Biochemist: What is the target, and where does the binder sit?

Structural biologist: It is a helix-turn-helix protein from Micromonosporaceae, possibly a single domain of it. The binder, a nanobody, is modelled on a mostly helical surface that mixes hydrophobic and charged side chains. All structures and outcomes here come from computation rather than experiment.

Biochemist: The target sequence is: MLEHFAEELRLARATAGMSQAALAEALSYSGALVAKVETSERRPSLDFARRCDAVFQADGRFERIQRRISRETVVPWFRDWAGIEQETTALRWFEPLCVPGLLQTEGYARALLTGGGLFAPDEIEQQVSTRLDRQALLARDRPPLLTALIDEHVLRRTVGGPEVMREQIQHLVKLGSAFPRVRIQVVPTSAGAYVGLGGPFVIASAASGKVCLVPVRLLG

The starting nanobody is: QVQLVESVGGLVQPGDSLRLSCAASGPYFEMLTVAWFRQVPGKEREFVSHIRYNDKTKYADSVEGRFTISRDSAKRTVYLQMNTLAPEDTAAYYCAAVTSFRDTLVKPEQYASWGQGTLVTVSS

Predicted starting complex, target first:
């Protein structure tokens, strides 16, 4: 979508016989910004797109493309996680209900999914396997900075019995000490209201500057 | 990313002991699961033993009680102590590693990094 906006802008400018400098003046933006939008190096703002529609009398065409670009910033993360995962430099995980999936032991993950009552045994094993496979993210060449905010009550709920839960807690301690880019923070009950009370979510940041909000899968 | 180098194997007699080592280079040694597999020519690689990041161990039934796996974090090395060796233990032995928190890591395809292998021969 970003390249589509750039192509449409180049075409409209050429059709109107305008230089980038002339277009920048007509839009009341810098020539540098116009050039960067035309090379897909900068995202067009909604205001930029609306002014393009006015200058070229494009009947909202640039605004419609821009709105799709904005939707892709939020939605493409969900649809193309594998591609965005390779670019990700930071993950901020807010988790009020269970241990984040990237930080779960196999025993904890299985107990959590079994206790939910929503899945057949083979579905549980498939989800456990998928969840554990994602954990390779923590040990790649350039792992993201993972900051996990875990609600105090998550740690107080015994999932899978005392032994499974003890191993899960010990695992969190080891992850925090062994992986410099894994940061685990507990939100105490005394903190009161915080953003995690709306449900679990992940904010993913990429080296390109893209930021995506990703809903957490059921039970982590 | 992780590179693994096995020690030199050897030729031994039935009943003898031999210790293999696997030196790991690369990041996150503390979080690796390291395994030994073995292969007889013409057969699939067979699980022998692993030691997980939390120092829990697992052994194939054929070696349990005779083999011991251990880890030395300071030397970044995993050892396989093989006691009471028998001719059926003759194989190429491979060290393998993965960063995974699974309890059951007994299949070769679950491992990301492999050593070159070292031959252990128990003559009969």
């Amino acid at each position: 979508m970003l390249e589509h906006f750039a192509e449409e802008l180049r075409l409209a400018r050429a059709t109107a016989g305008m230089s980038q400098a002339a277009l920048a003046e007509a839009l009341s933006y810098s020539g540098a910004l116009v050039a960067k939008v035309e090379t897909s190096e900068r995202r067009p703002s909604l205001d930029f797109a609306r002014r393009c529609d006015a200058v070229f009398q494009a009947d909202g065409r640039f605004e419609r493309i821009q709105r799709r670009i904005s939707r892709e910033t939020v939605v493409p993360w969900f649809r193309d996680w594998a591609g965005i995962e390779q670019e990700t430099t930071a993950l901020r995980w807010f988790e009020p209900l269970c241990v984040p999936g990237l930080l779960q032991t196999e025993g904890y993950a299985r107990a959590l999914l079994t206790g939910g009552g929503l899945f057949a045994p083979d579905e549980i094993e498939q989800q456990v396997s998928t969840r554990l496979d994602r954990q390779a993210l923590l040990a790649r060449d350039r792992p993201p900075l993972l900051t996990a905010l875990i609600d105090e009550h998550v740690l107080r709920r015994t999932v899978g019995g005392p032994e499974v839960m003890r191993e899960q807690i010990q695992h969190l301690v080891k992850l925090g000490s062994a992986f410099p880019r894994v940061r685990i923070q507990v939100v105490p009950t005394s903190a009161g209201a915080y953003v995690g009370l709306g449900g679990p979510f992940v904010i993913a940041s990429a080296a390109s500057g893209k930021v995506c909000l990703v809903p957490v899968r059921l039970l982590g | 990313q992780v590179q693994l180098v096995e020690s030199v194997g050897g030729l031994v007699q039935p009943g003898d002991s031999l210790r293999l080592s696997c030196a790991a280079s690369g990041p996150y040694f503390e979080m690796l699961t390291v395994a030994w597999f073995r292969q007889v020519p013409g057969k699939e690689r067979e699980f022998v033993s692993h030691i997980r990041y939390n120092d829990k161990t697992k052994y194939a039934d054929s070696v349990e009680g005779r083999f011991t796996i251990s880890r030395d974090s300071a030397k970044r090395t995993v050892y396989l102590q093989m006691n009471t060796l028998a001719p059926e233990d003759t194989a190429a032995y491979y060290c393998a590693a993965v960063t995974s928190f699974r309890d059951t890591l007994v299949k070769p395809e679950q491992y990301a990094s492999w050593g070159q292998g070292t031959l252990v021969t128990v003559s009969s």

Numbering runs sequentially along each chain, with no antibody scheme. Is the variant with tyrosine 53 to tryptophan, in CDR2, predicted to bind more strongly?

Structural biologist: No, it is predicted to bind more weakly. The binder's Tyr53 rests against target His171 and hydrogen-bonds through its backbone to target Lys174. The variant cannot be placed reliably, so no new contacts explain the loss. The starting sequence remains our working design.

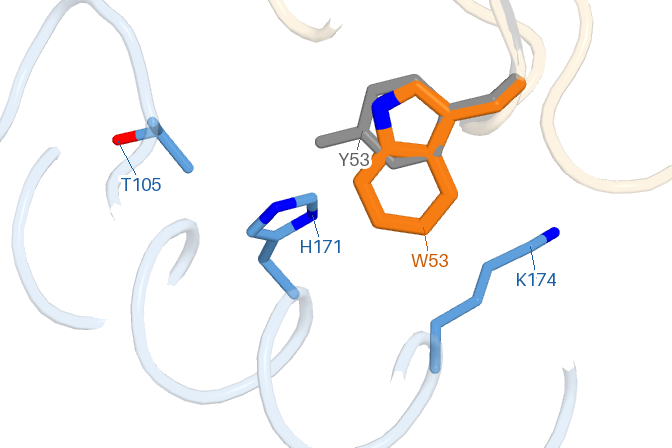
Tyrosine 53 to tryptophan, overlaid on the earlier pose, with the old side chain gray, the new one orange, and target Thr105, His171 and Lys174 blue. Each close-up shows one of several predicted models, with close polar atoms joined by dashes; the text counts only contacts that most of the models share.

Biochemist: Predict how methionine 31 to tryptophan in CDR1, with alanine 112 to glutamine in CDR3, affects complex formation.

Structural biologist: It is predicted to be disfavoured. The binder's Met31 lies against target Lys174, Ala178 and Phe179, while its Ala112 makes no lasting contact. A rigid indole may fit poorly where flexible methionine sits, but there is no dependable pose and the changes are not separated. Neither is kept from this round.

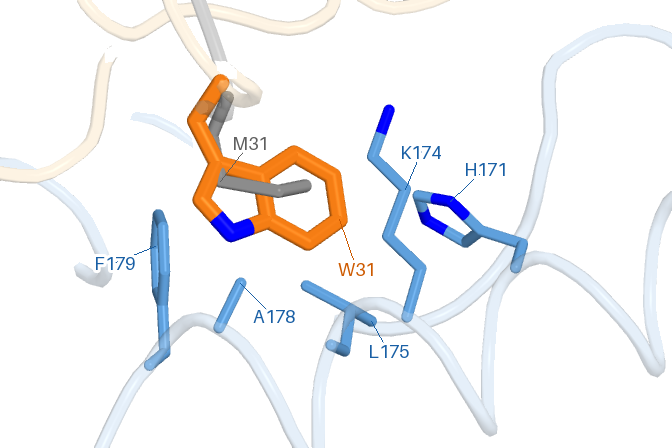
Methionine 31 to tryptophan, beside target Lys174, Leu175, Ala178 and Phe179.

Biochemist: Do threonine 99 to tyrosine and arginine 102 to lysine, both in CDR3, make a better or a worse binder?

Structural biologist: A better one, by prediction, and both enter the working design. Tyr99 touches target Ala139, as threonine did. Lys102 keeps arginine's salt bridge to target Asp133, its packing against Ser129 and Leu132, and a hydrogen bond to Ser129, though the bond to that serine's backbone goes. The tyrosine ring may cover more hydrophobic surface, but neither change can take the credit alone.

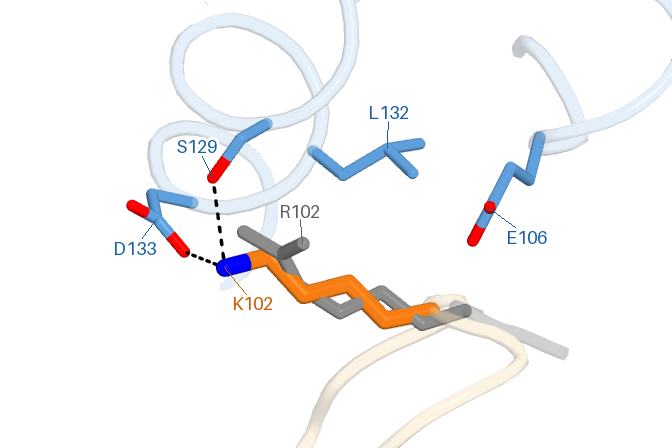
Arginine 102 to lysine, beside target Ser129, Leu132 and Asp133.

Biochemist: Is aspartate 103 to serine, in CDR3, expected to strengthen binding?

Structural biologist: Yes, stronger binding is expected. The binder's Asp103 makes a backbone hydrogen bond to target Glu106, but holds its own negative charge close to that glutamate. Serine preserves the backbone bond and adds a hydrogen bond to the same residue. Trading repulsion for a polar partner probably explains the gain. Ser103 is carried forward.

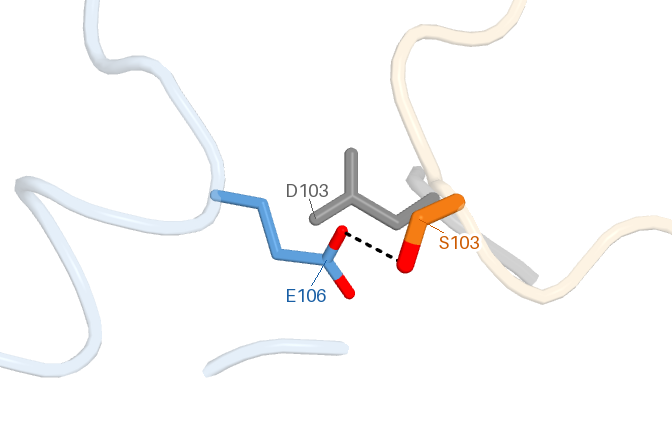
Aspartate 103 to serine, beside target Glu106.

Biochemist: What happens to complex formation with lysine 56 to tyrosine, in CDR2, and serine 103 to glutamate?

Structural biologist: It is predicted to be strongly disfavoured. The binder's Lys56 forms a salt bridge with target Glu167, which tyrosine only grazes. Glu103 puts negative charge back beside target Glu106 and loses serine's extra hydrogen bond. Elsewhere, binder Gln1 gains packing against target Asp141, and binder Met31 leaves target Leu175. Both changes look electrostatically costly, in unknown proportions, and both are dropped.

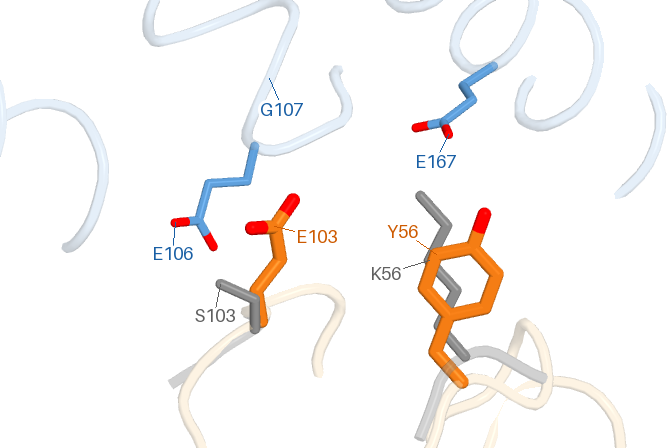
Serine 103 to glutamate and lysine 56 to tyrosine, with target Glu106 and Glu167.

Biochemist: Assess methionine 31 to valine with lysine 102 to phenylalanine. Better or worse?

Structural biologist: A far worse binder in the prediction, so the working design stands. Met31 reaches target Lys174, Leu175, Ala178 and Phe179, and Lys102 pairs with target Asp133. Valine is shorter, and phenylalanine cannot form a salt bridge. Either could matter, but this is inference, since the variant settles into no convincing pose.

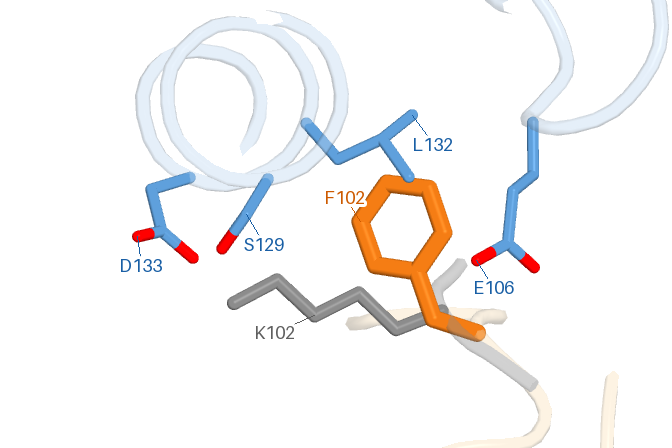
Lysine 102 to phenylalanine, overlaid on the earlier pose near target Ser129, Leu132 and Asp133.

Biochemist: Is tyrosine 53 to tryptophan, combined with alanine 112 to glutamine, predicted to give stronger binding?

Structural biologist: Yes, binding is predicted to be stronger, and both are kept. Trp53 retains the backbone bond to target Lys174 and spreads across Glu167, Gln170, His171 and Lys174. The binder's neighbouring Asn54 gains a hydrogen bond to target Glu167, while its Gln112 has no stable contact.

The broader ring is a tempting explanation, yet tryptophan alone does worse in the starting design, and Gln112 also appears in a losing pair. Any benefit from Trp53 may therefore depend on Gln112 or on the CDR3 changes adopted since.

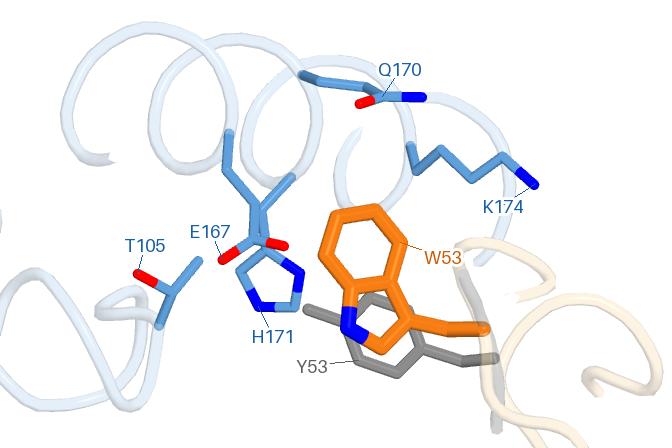
Tyrosine 53 to tryptophan, beside target Glu167, Gln170, His171 and Lys174.

Biochemist: Predict the effect on the complex of lysine 56 to histidine plus tyrosine 99 to arginine.

Structural biologist: Its formation is predicted to be strongly disfavoured, and neither change stays. No trustworthy pose emerges. Histidine, shorter and mostly neutral, would probably lose the salt bridge to target Glu167, while arginine would bring a charge to where tyrosine meets the nonpolar target Ala139.

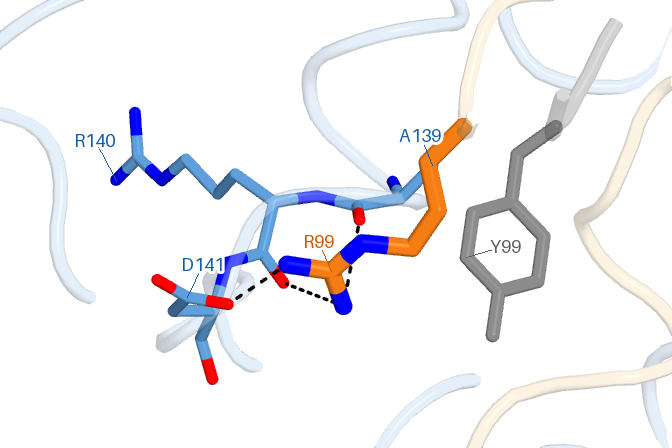
Tyrosine 99 to arginine, near target Ala139, Arg140 and Asp141.

Biochemist: Does phenylalanine 101 to tyrosine, in CDR3, with lysine 102 to leucine give a better or a worse binder?

Structural biologist: A much worse one, as modelled, so both are set aside. The binder's Phe101 sits against target Gln135 and His171, where an added hydroxyl might be hard to accommodate. Leucine cannot replace lysine's charge opposite target Asp133. The variant's placement is too uncertain to check either idea.

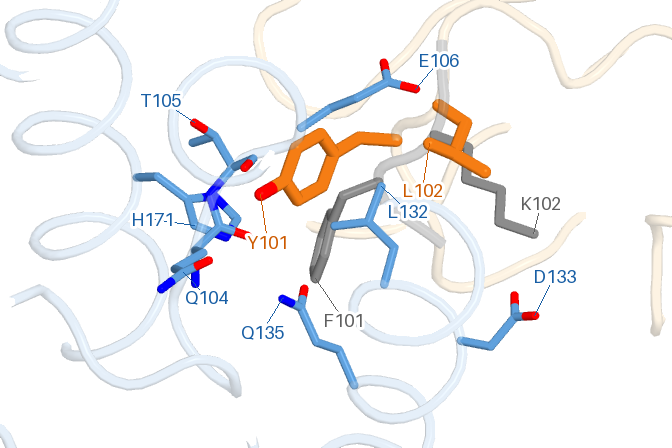
Phenylalanine 101 to tyrosine and lysine 102 to leucine, overlaid on the earlier pose near target Leu132, Asp133, Gln135 and His171.

Biochemist: Should we expect stronger binding from tyrosine 28 to leucine, in CDR1, with phenylalanine 101 to serine?

Structural biologist: No, the computed binding is weaker. Leu28 still meets target Ala139 and Phe179, but Ser101 loses the packing against target His171 and merely brushes Gln104, Glu106, Leu132 and Gln135. Binder Met31 also trades target Ala178 for His171. Lost hydrophobic bulk at binder position 101 is a plausible cause, though this round does not isolate it. The working design is unchanged.

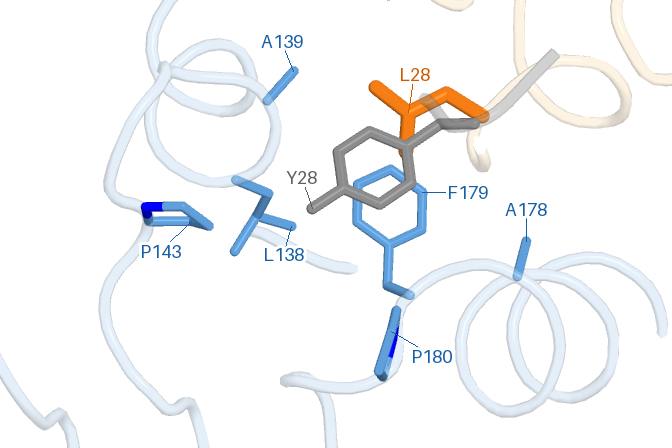
Tyrosine 28 to leucine, with target Ala139, Phe179 and their neighbours.

Biochemist: How does lysine 56 to arginine affect complex formation?

Structural biologist: It is predicted to leave it about the same. Arginine maintains the salt bridge to target Glu167, although binder Trp53 loses its contact with that glutamate. Either long, positive side chain seems to serve, and Lys56 stays.

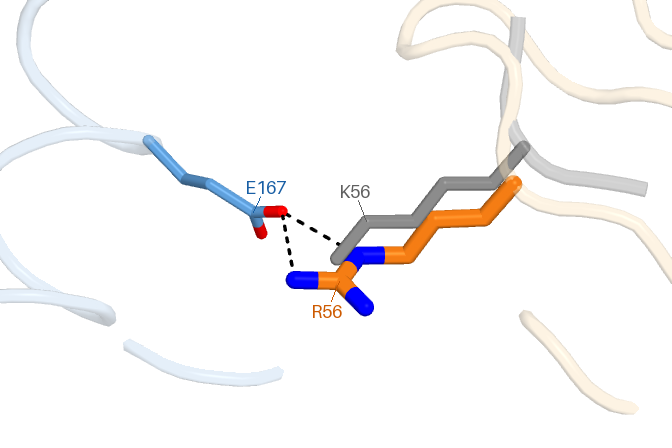
Lysine 56 to arginine, beside target Glu167.

Biochemist: Is the binder better or worse with lysine 102 to asparagine?

Structural biologist: Far worse, according to the prediction. Asparagine still hydrogen-bonds to target Ser129, but loses the salt bridge to Asp133 and the packing against Ser129 and Leu132. As a lone change, it suggests that a hydrogen bond is not enough here: charge, reach or both matter. Lys102 remains.

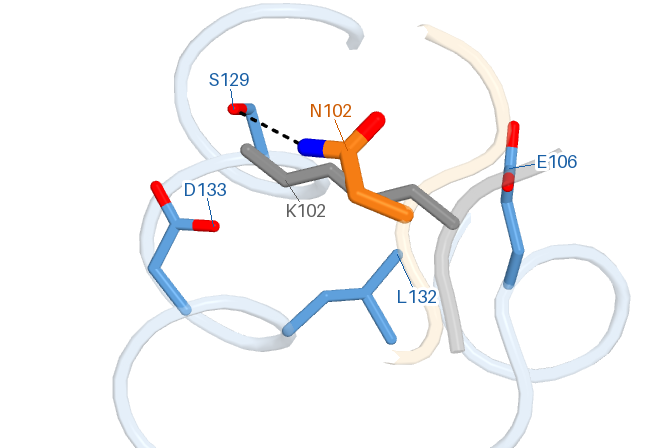
Lysine 102 to asparagine, near target Ser129, Leu132 and Asp133.

Biochemist: Are tyrosine 28 to tryptophan and phenylalanine 101 to tryptophan predicted to tighten binding?

Structural biologist: No, they are predicted to weaken it, and neither is adopted. Trp28 keeps target Ala139 and Phe179, adds Ala178 and Pro180, and hydrogen-bonds to the Ala178 backbone. Trp101 keeps target Gln135 and His171 and adds Phe179. These gains do not explain the result. Binder Met31 loses target Ala178, so the larger rings may be crowding the patch.

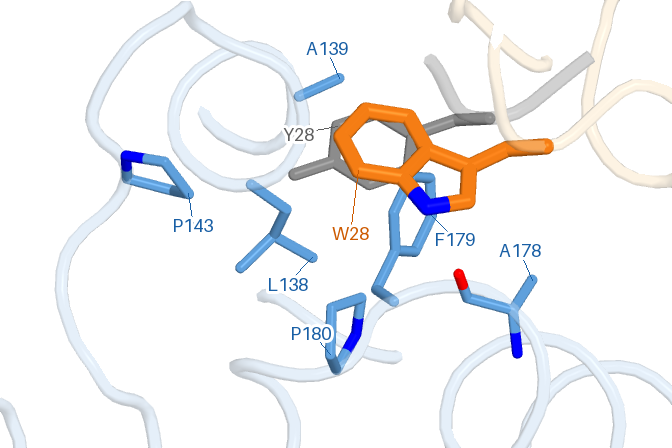
Tyrosine 28 to tryptophan, beside target Ala139, Ala178, Phe179 and Pro180.

Biochemist: Predict the outcome of phenylalanine 101 to leucine on complex formation.

Structural biologist: It is predicted to be favoured, and Leu101 joins the working design. Leucine stays against target His171 but gives up Gln135, while binder Trp53 loses target Gln170. The contacts alone do not account for the improvement. Perhaps a smaller side chain that is still hydrophobic fits with less strain.

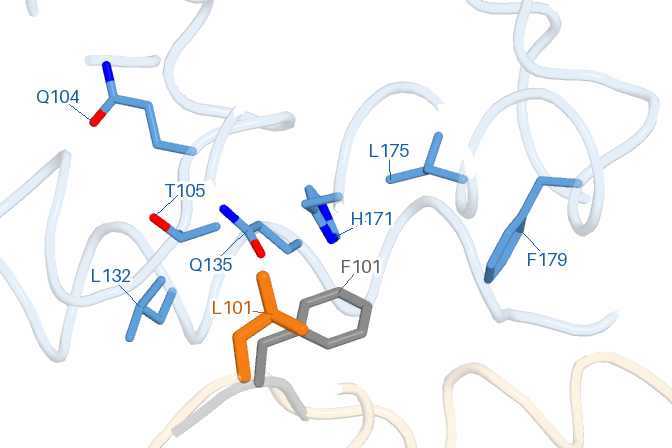
Phenylalanine 101 to leucine, near target Gln135, His171, Leu175 and Phe179.

Biochemist: Which design comes out best overall?

Structural biologist: The one carrying Trp53, Tyr99, Leu101, Lys102, Ser103 and Gln112. It is predicted to bind far better than the starting nanobody, and its interface is modelled with confidence.

Its sequence is: QVQLVESVGGLVQPGDSLRLSCAASGPYFEMLTVAWFRQVPGKEREFVSHIRWNDKTKYADSVEGRFTISRDSAKRTVYLQMNTLAPEDTAAYYCAAVYSLKSTLVKPEQYQSWGQGTLVTVSS

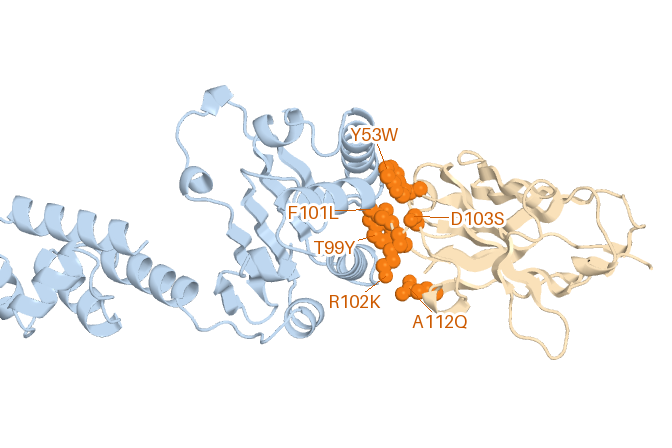
The final complex, with the target pale blue, the binder pale orange and the side chains that differ from the start as orange spheres.

Biochemist: So what does this target want from a binder?

Structural biologist: The predictions favour partners suited to its acidic residues. That means a long, positive side chain at binder position 102 for target Asp133, lysine or arginine at 56 for target Glu167, and a small, neutral hydrogen-bonding serine at 103 for target Glu106.

They also favour hydrophobic packing of the appropriate size. The binder's Tyr28 and Tyr99 cover target Ala139 and Phe179, its Met31 meets target Lys174, Leu175 and Phe179, and its Leu101 rests on target His171. Binder Trp53 lies across target Thr105, Glu167, His171 and Lys174, but is favoured only in the later design, alongside Gln112.

They argue against an acid at binder position 103 and against losing the positive charge at 102. Less certainly, because those changes come in pairs, they discourage a neutral residue at 56, replacing Met31, serine at 101, and tryptophans at both 28 and 101. Matched charge and good fit appear to count for more than extra contacts.